User: The target is a DUF4252 domain-containing protein from Prevotellaceae.

Target sequence: MKPRFILSMLLMMVVTAASAQSANLKVSQVFNGKVVPMERMVVTKVKGRALSKYGLNYYRSARFVANRRERSQCIEAVEQDMRADKHTSSVQKRSEKRTSIAFKLKQQGDNNRYVSLVCTKEANNQYAITVIYMEGPVKSLSELNKLINK

Starting minibinder: MNLDDWSHEIAEILRKNIDSDDPEGIVRKLIKVSKPQVEEFDDLVAQFITRKFTYVIIFKDNVLTILAFRKGKLVVEYIYDNDSGEESIEKIPQ

The two are predicted to dock like this:
Amino acid sequence: MKPRFILSMLLMMVVTAASAQSANLKVSQVFNGKVVPMERMVVTKVKGRALSKYGLNYYRSARFVANRRERSQCIEAVEQDMRADKHTSSVQKRSEKRTSIAFKLKQQGDNNRYVSLVCTKEANNQYAITVIYMEGPVKSLSELNKLINK
Amino acid sequence: MNLDDWSHEIAEILRKNIDSDDPEGIVRKLIKVSKPQVEEFDDLVAQFITRKFTYVIIFKDNVLTILAFRKGKLVVEYIYDNDSGEESIEKIPQ
């Protein structure tokens, strides 16, 4: 019997685990295709010991190209999550060509939760957008950025 | 490269080729970016969901595995064993 059948079953068990801690976030609307349809996105889920180098145990991203309306909806969803938690630490940088938002959600359970949005204006009033949701023991945005950037 | 740079590069390849009906051709592009990482990554499973296919890239025990699924069915399998240097790519019969 070829090992790929065993691997496929193990893969389904490992990769299909969903993070319940993100279920109530407005950013979940982006990941679920409510801002931009799923067929226009690449949705990434990463798990495994390699995430430990970053102080993470869960990483999920959505990458897509958006028009102005979709960009506004995506940014609003992220901003609603940021504002919903009075004590959220955040880093923001905004210019005509680029918007970058990253913040730590209020502690819930043993894992810290982080959201990142990067939006870069491209030609023809289109925007390349990446939204990332992360969970893990890493204690702060500053430490997370150091680990990601070496 | 670090994990974030790698996952970003994979996702960009997939985004640029999102309408392609050639999952084997896409997997070959993913190999070029992933094969150099086999010694750097350990115990990692990454799932990339696109319009037509889901790609799963696995680094474990010095082996790189790339799988492409269409509607839940495996259609391409790539396996590279870094210890032996053996590699194979196979379109899976439906």
């Amino acid at each position: 019997m070829k090992p790929r059948f065993i691997l496929s079953m193990l893969l389904m068990m490992v990769v299909t685990a969903a993070s319940a801690q993100s279920a109530n976030l407005k950013v979940s609307q982006v990941f679920n295709g409510k801002v931009v349809p799923m067929e226009r996105m690449v949705v990434t889920k990463v798990k495994g010991r390699a995430l430990s180098k970053y102080g993470l145990n869960y990483y999920r991203s959505a990458r897509f190209v958006a028009n102005r309306r979709e960009r506004s909806q995506c940014i609003e969803a992220v901003e609603q999550d940021m504002r919903a938690d009075k004590h959220t630490s955040s880093v923001q940088k905004r210019s005509e060509k680029r918007t970058s938002i990253a913040f730590k959600l209020k502690q819930q359970g043993d894992n810290n939760r982080y959201v990142s949005l990067v939006c870069t204006k491209e030609a023809n009033n289109q925007y390349a957008i990446t939204v990332i949701y992360m969970e893990g023991p890493v204690k702060s945005l500053s430490e997370l950025n150091k680990l990601i950037n070496k | 490269m670090n994990l974030d740079d790698w996952s970003h590069e994979i996702a960009e390849i997939l985004r640029k080729n999102i309408d392609s009906d050639d999952p084997e051709g896409i997997v070959r592009k993913l190999i070029k970016v992933s094969k150099p990482q086999v010694e750097e990554f350990d115990d990692l499973v990454a799932q990339f969901i696109t319009r037509k296919f889901t790609y799963v890239i696995i680094f474990k025990d010095n082996v790189l595995t790339i799988l492409a699924f269409r509607k839940g069915k495996l259609v391409v399998e790539y396996i590279y064993d870094n210890d032996s240097g053996e590699e194979s790519i196979e379109k899976i019969p439906q």

Reply: All structures and mutation effects here are computed, with none measured experimentally.

User: What do the binder mutations L14->F and L74->Q do?

Reply: L14, in helix 1, rests on target V42, while L74, in strand 4, has no lasting target contact. Predicted affinity is much lower, and no reliable bound arrangement emerges. This design alone cannot show which mutation is responsible.

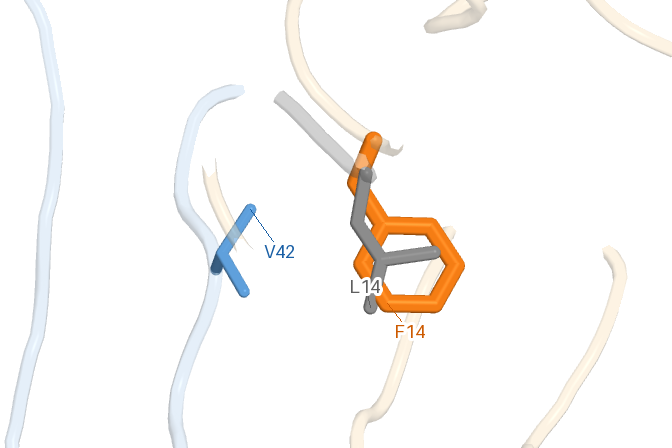
L14->F near target V42, with the old side chain gray, the new one orange and target residues blue. Dashes in these pictures mark polar contacts in a single prediction; the text goes by what most predictions agree on, which may be fewer bonds.

User: What about L3->D with E90->K?

Reply: L3, in helix 1, lies against target V46, L51 and Y54, and E90, in strand 5, has no regular partner. This design is predicted to bind more weakly. D3 trades those contacts for a salt bridge to target K53, which loses its hydrogen bond with the backbone of binder E40. K90 gains nothing, so the lost hydrophobic packing is the likely cause.

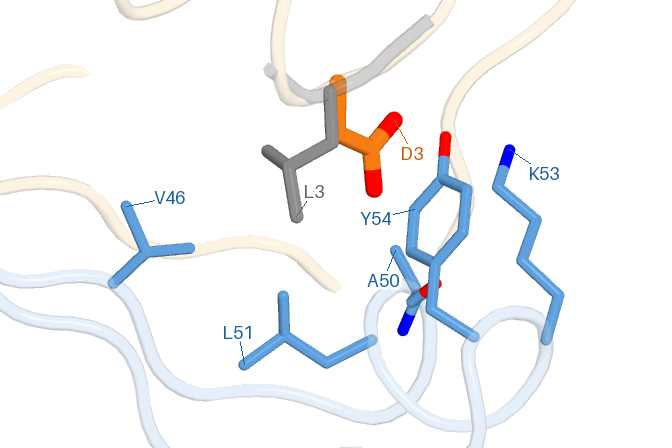
L3->D with target V46, A50, L51, K53 and Y54.

User: And S7->W with F48->Y?

Reply: S7, in helix 1, grazes target Y59, and F48, in strand 1, covers target V42 and T44. Predicted affinity is lower. W7 reaches target V46, L51 and Y59, and Y48 keeps the same partners, but binder L3 and D4 lose contacts with target V46 and Y59, respectively. The tryptophan's bulk or the tyrosine's hydroxyl may fit poorly, but the two cannot be separated.

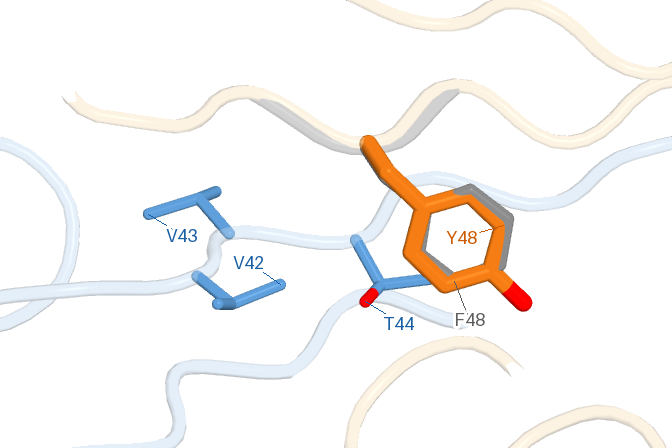
F48->Y beside target V42, V43 and T44.

User: What does L14->F do alone?

Reply: It replaces the leucine on target V42, and the design is predicted to bind far more weakly. Again no dependable complex appears, so this mutation is enough without L74->Q. The ring is probably too large for the site.

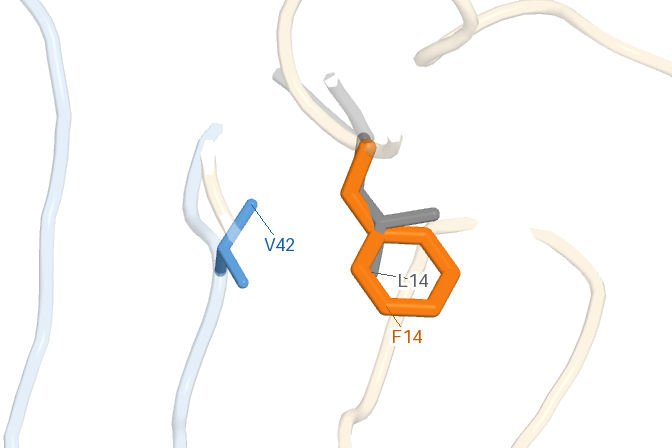
L14->F beside target V42.

User: How does S7->L fare?

Reply: The serine only brushes target Y59. With leucine, predicted affinity is much higher, and this design becomes the parent. L7 packs against target V46 and Y59, apparently filling a hydrophobic gap. Binder L3 and D4 lose the same contacts as in the W7 design, so those losses alone seem not to explain that earlier result.

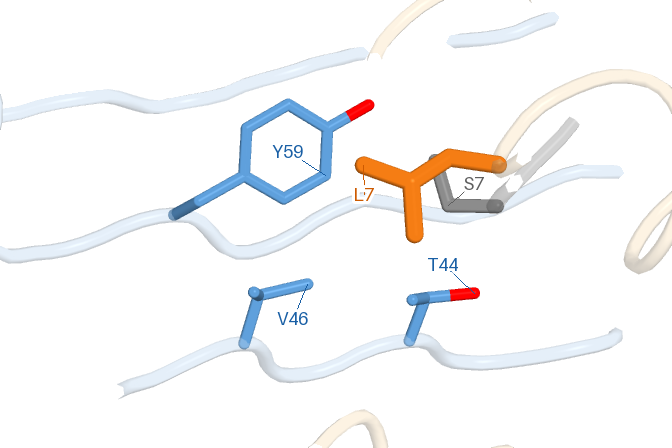
S7->L with target T44, V46 and Y59.

User: On that parent, what about R51->N and V56->F?

Reply: Loop residue R51 touches target E39, and V56, in strand 2, touches target L10. Predicted affinity is about the same, so the parent stays. N51 still meets target E39, while F56 contacts target L11 and V15, perhaps exchanging one hydrophobic patch for an equivalent one.

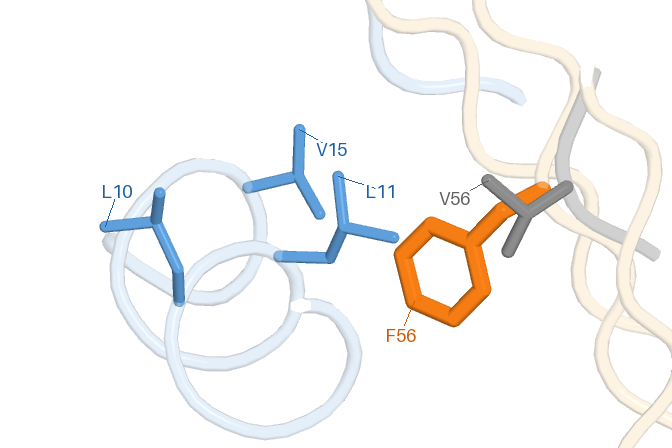
V56->F near target L10, L11 and V15.

User: And R51->K?

Reply: The arginine leans on target E39, and replacing it leaves predicted binding essentially unchanged. Lysine preserves both the contact and the charge, which probably makes the two interchangeable here.

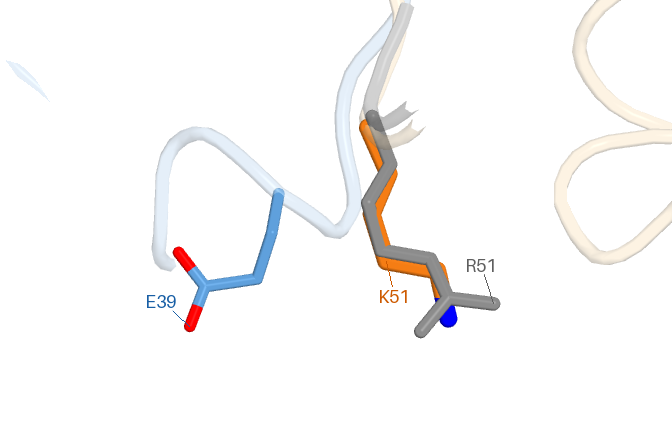
R51->K next to target E39.

User: What happens with H8->N and V45->L?

Reply: H8, in helix 1, skims target Y59, R63, T130 and I132. V45, in strand 1, touches target M13 and pairs with the backbone of target K47. Predicted affinity hardly moves. N8 stays peripheral, and L45 loses the side-chain contact but keeps the backbone hydrogen bond, which may matter more.

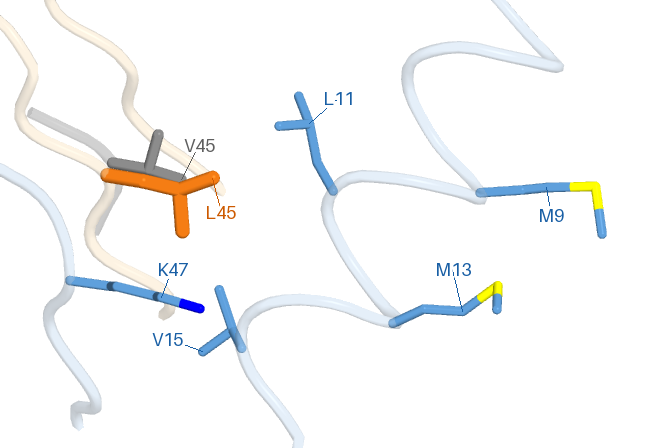
V45->L with target M9, L11, M13, V15 and K47.

User: How about A11->D with D43->L?

Reply: A11, in helix 1, sits against target R63. D43, in strand 1, makes a backbone hydrogen bond and a salt bridge with target R49. The design is predicted to bind much more weakly. D11 gains a hydrogen bond to target T44 and a salt bridge to R63, while L43 keeps the backbone pairing but loses its salt bridge. Confining a charge where alanine sat may cost more than the new bonds repay, though neither mutation is isolated.

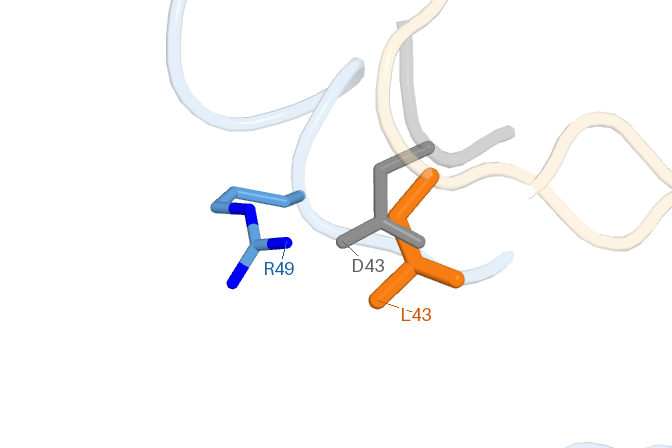
D43->L beside target R49.

User: What does E12->N do?

Reply: E12, in helix 1, lies against target R63 and forms a salt bridge with it, despite being near target E122. Predicted affinity is lower with asparagine. Shorter and neutral, N12 scarcely reaches that arginine, suggesting that the salt bridge outweighs the nearby repulsion.

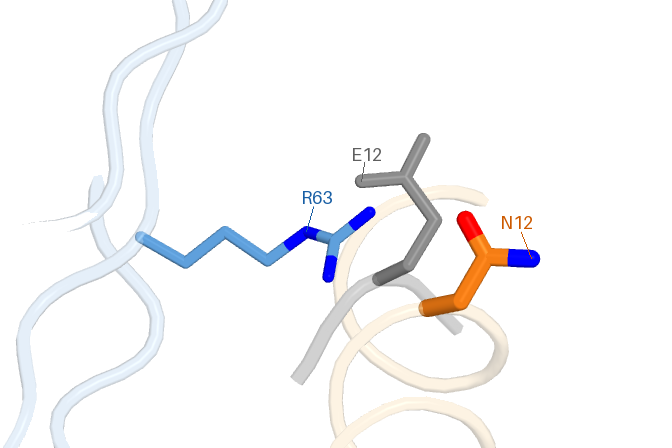
E12->N near target R63.

User: And L7->H?

Reply: L7 nestles against target V46 and Y59. Histidine gives a far lower predicted affinity. H7 touches target T44 and Y59 and hydrogen-bonds to Y59 and S61, but no longer packs against V46. Polar bonds seem a poor substitute for hydrophobic packing here, consistent with leucine's advantage over serine.

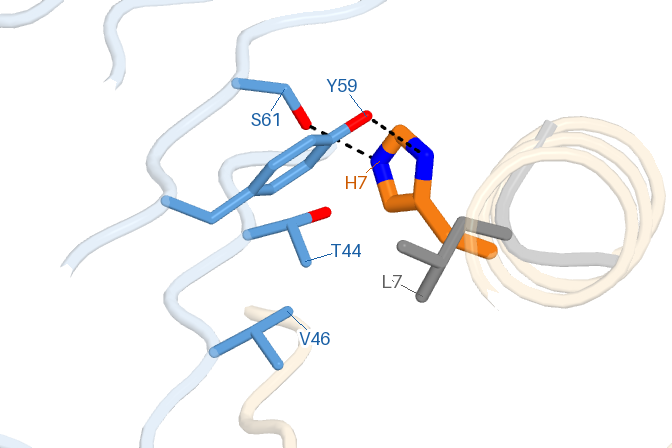
L7->H with target T44, V46, Y59 and S61.

User: What about D42->A?

Reply: In the parent, this loop aspartate makes only glancing contact with target R49 and A50. The design is predicted to bind about as tightly. A42 has no persistent target contact, and there is probably little to lose. The parent still carries only S7->L.

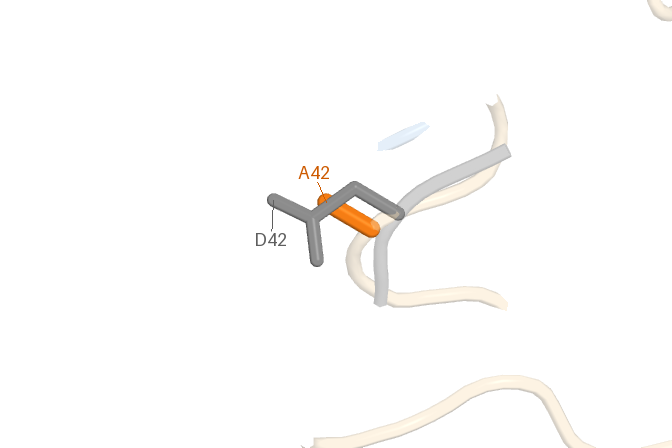
D42->A, with no target residue close enough to draw.

User: What comes of R15->L with D43->G?

Reply: R15, in helix 1, touches target F64 and V65 but puts its positive charge near target R63. D43 holds target R49 through both backbone and side chain. This design is predicted to bind more tightly and becomes the parent. L15 packs against target V42, R63 and F64, while G43 retains just the backbone bond. Replacing repulsion with hydrophobic contact is a plausible reason, although the glycine may also contribute.

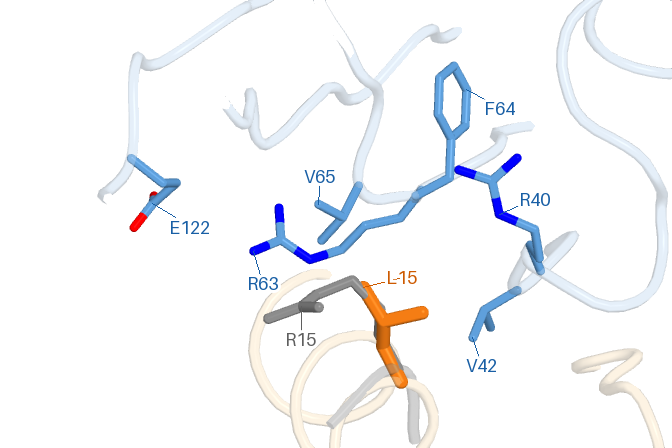
R15->L with target R40, V42, R63, F64, V65 and E122.

User: How does D4->F compare with that parent?

Reply: D4, early in helix 1, touches only target I148. Predicted affinity is higher, and the mutation is carried forward. F4 contacts target Y54, L56, Y59, M134 and I148, a largely hydrophobic cluster that likely suits an aromatic ring better than a carboxylate.

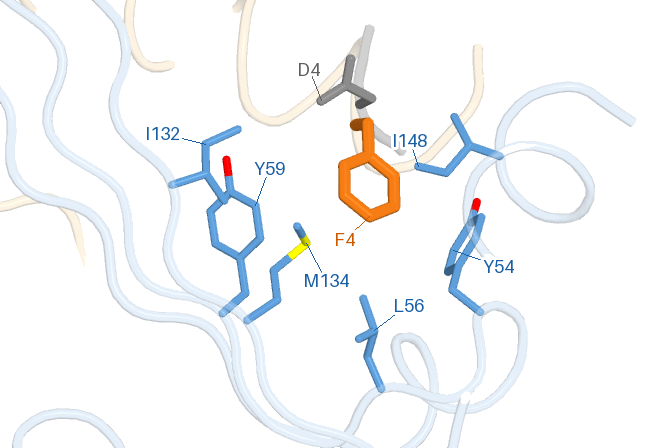
D4->F among target Y54, L56, Y59, I132, M134 and I148.

User: And L14->T with L15->Y?

Reply: Both leucines touch target V42, and L15 also meets target R63 and F64. Predicted affinity is similar, so the parent stays. The new residues keep those partners, and Y15 adds packing and a hydrogen bond to the backbone of target V65. Contacts elsewhere come and go, perhaps cancelling out. Threonine's apparent fit supports a size limit at position 14.

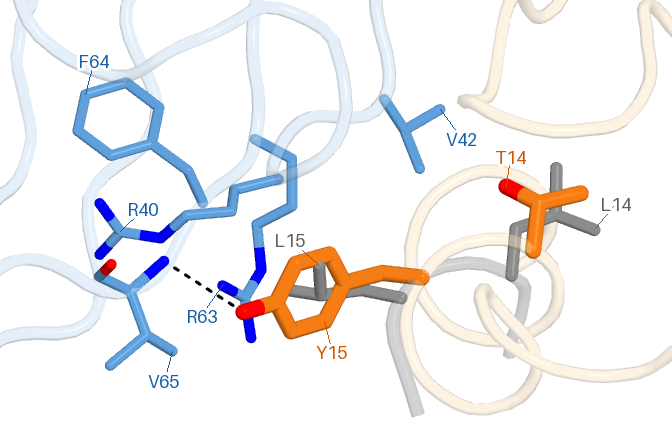
L14->T and L15->Y with target R40, V42, R63, F64 and V65.

User: Which design is best overall?

Reply: The one combining D4->F, S7->L, R15->L and D43->G, which is predicted to bind far more tightly than the start and has a confidently modelled interface.

Its sequence: MNLFDWLHEIAEILLKNIDSDDPEGIVRKLIKVSKPQVEEFDGLVAQFITRKFTYVIIFKDNVLTILAFRKGKLVVEYIYDNDSGEESIEKIPQ

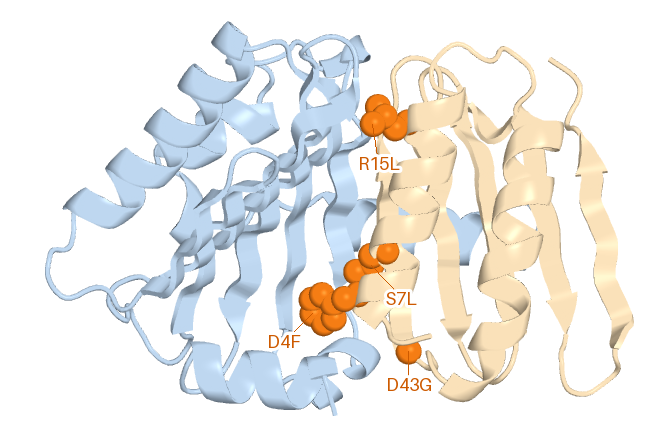
The whole complex, with the target pale blue, the binder pale orange and side chains that differ from the start as orange spheres.

User: What does this target want from a binder?

Reply: The predictions favor a hydrophobic face on binder helix 1: an aromatic ring at position 4 among target Y54, L56, Y59, M134 and I148, leucine at 7 against target V46 and Y59, and a modestly sized residue at 14 on target V42. Near target R63, they favor glutamate at 12 and, on the evidence of paired mutations, alanine at 11 and an uncharged leucine or tyrosine at 15. Binder L3 also appears worth keeping against target L51 and Y54.

Binder strand 1 pairs with the backbone of target V43, K45, K47 and R49, and lays F48 on target V42 and T44. Binder positions 8, 42, 45, 51 and 56 seem to tolerate the substitutions tried. The predictions argue against phenylalanine at 14, serine or histidine at 7 and asparagine at 12, and less certainly against aspartate at 3 or 11, even where it adds a salt bridge.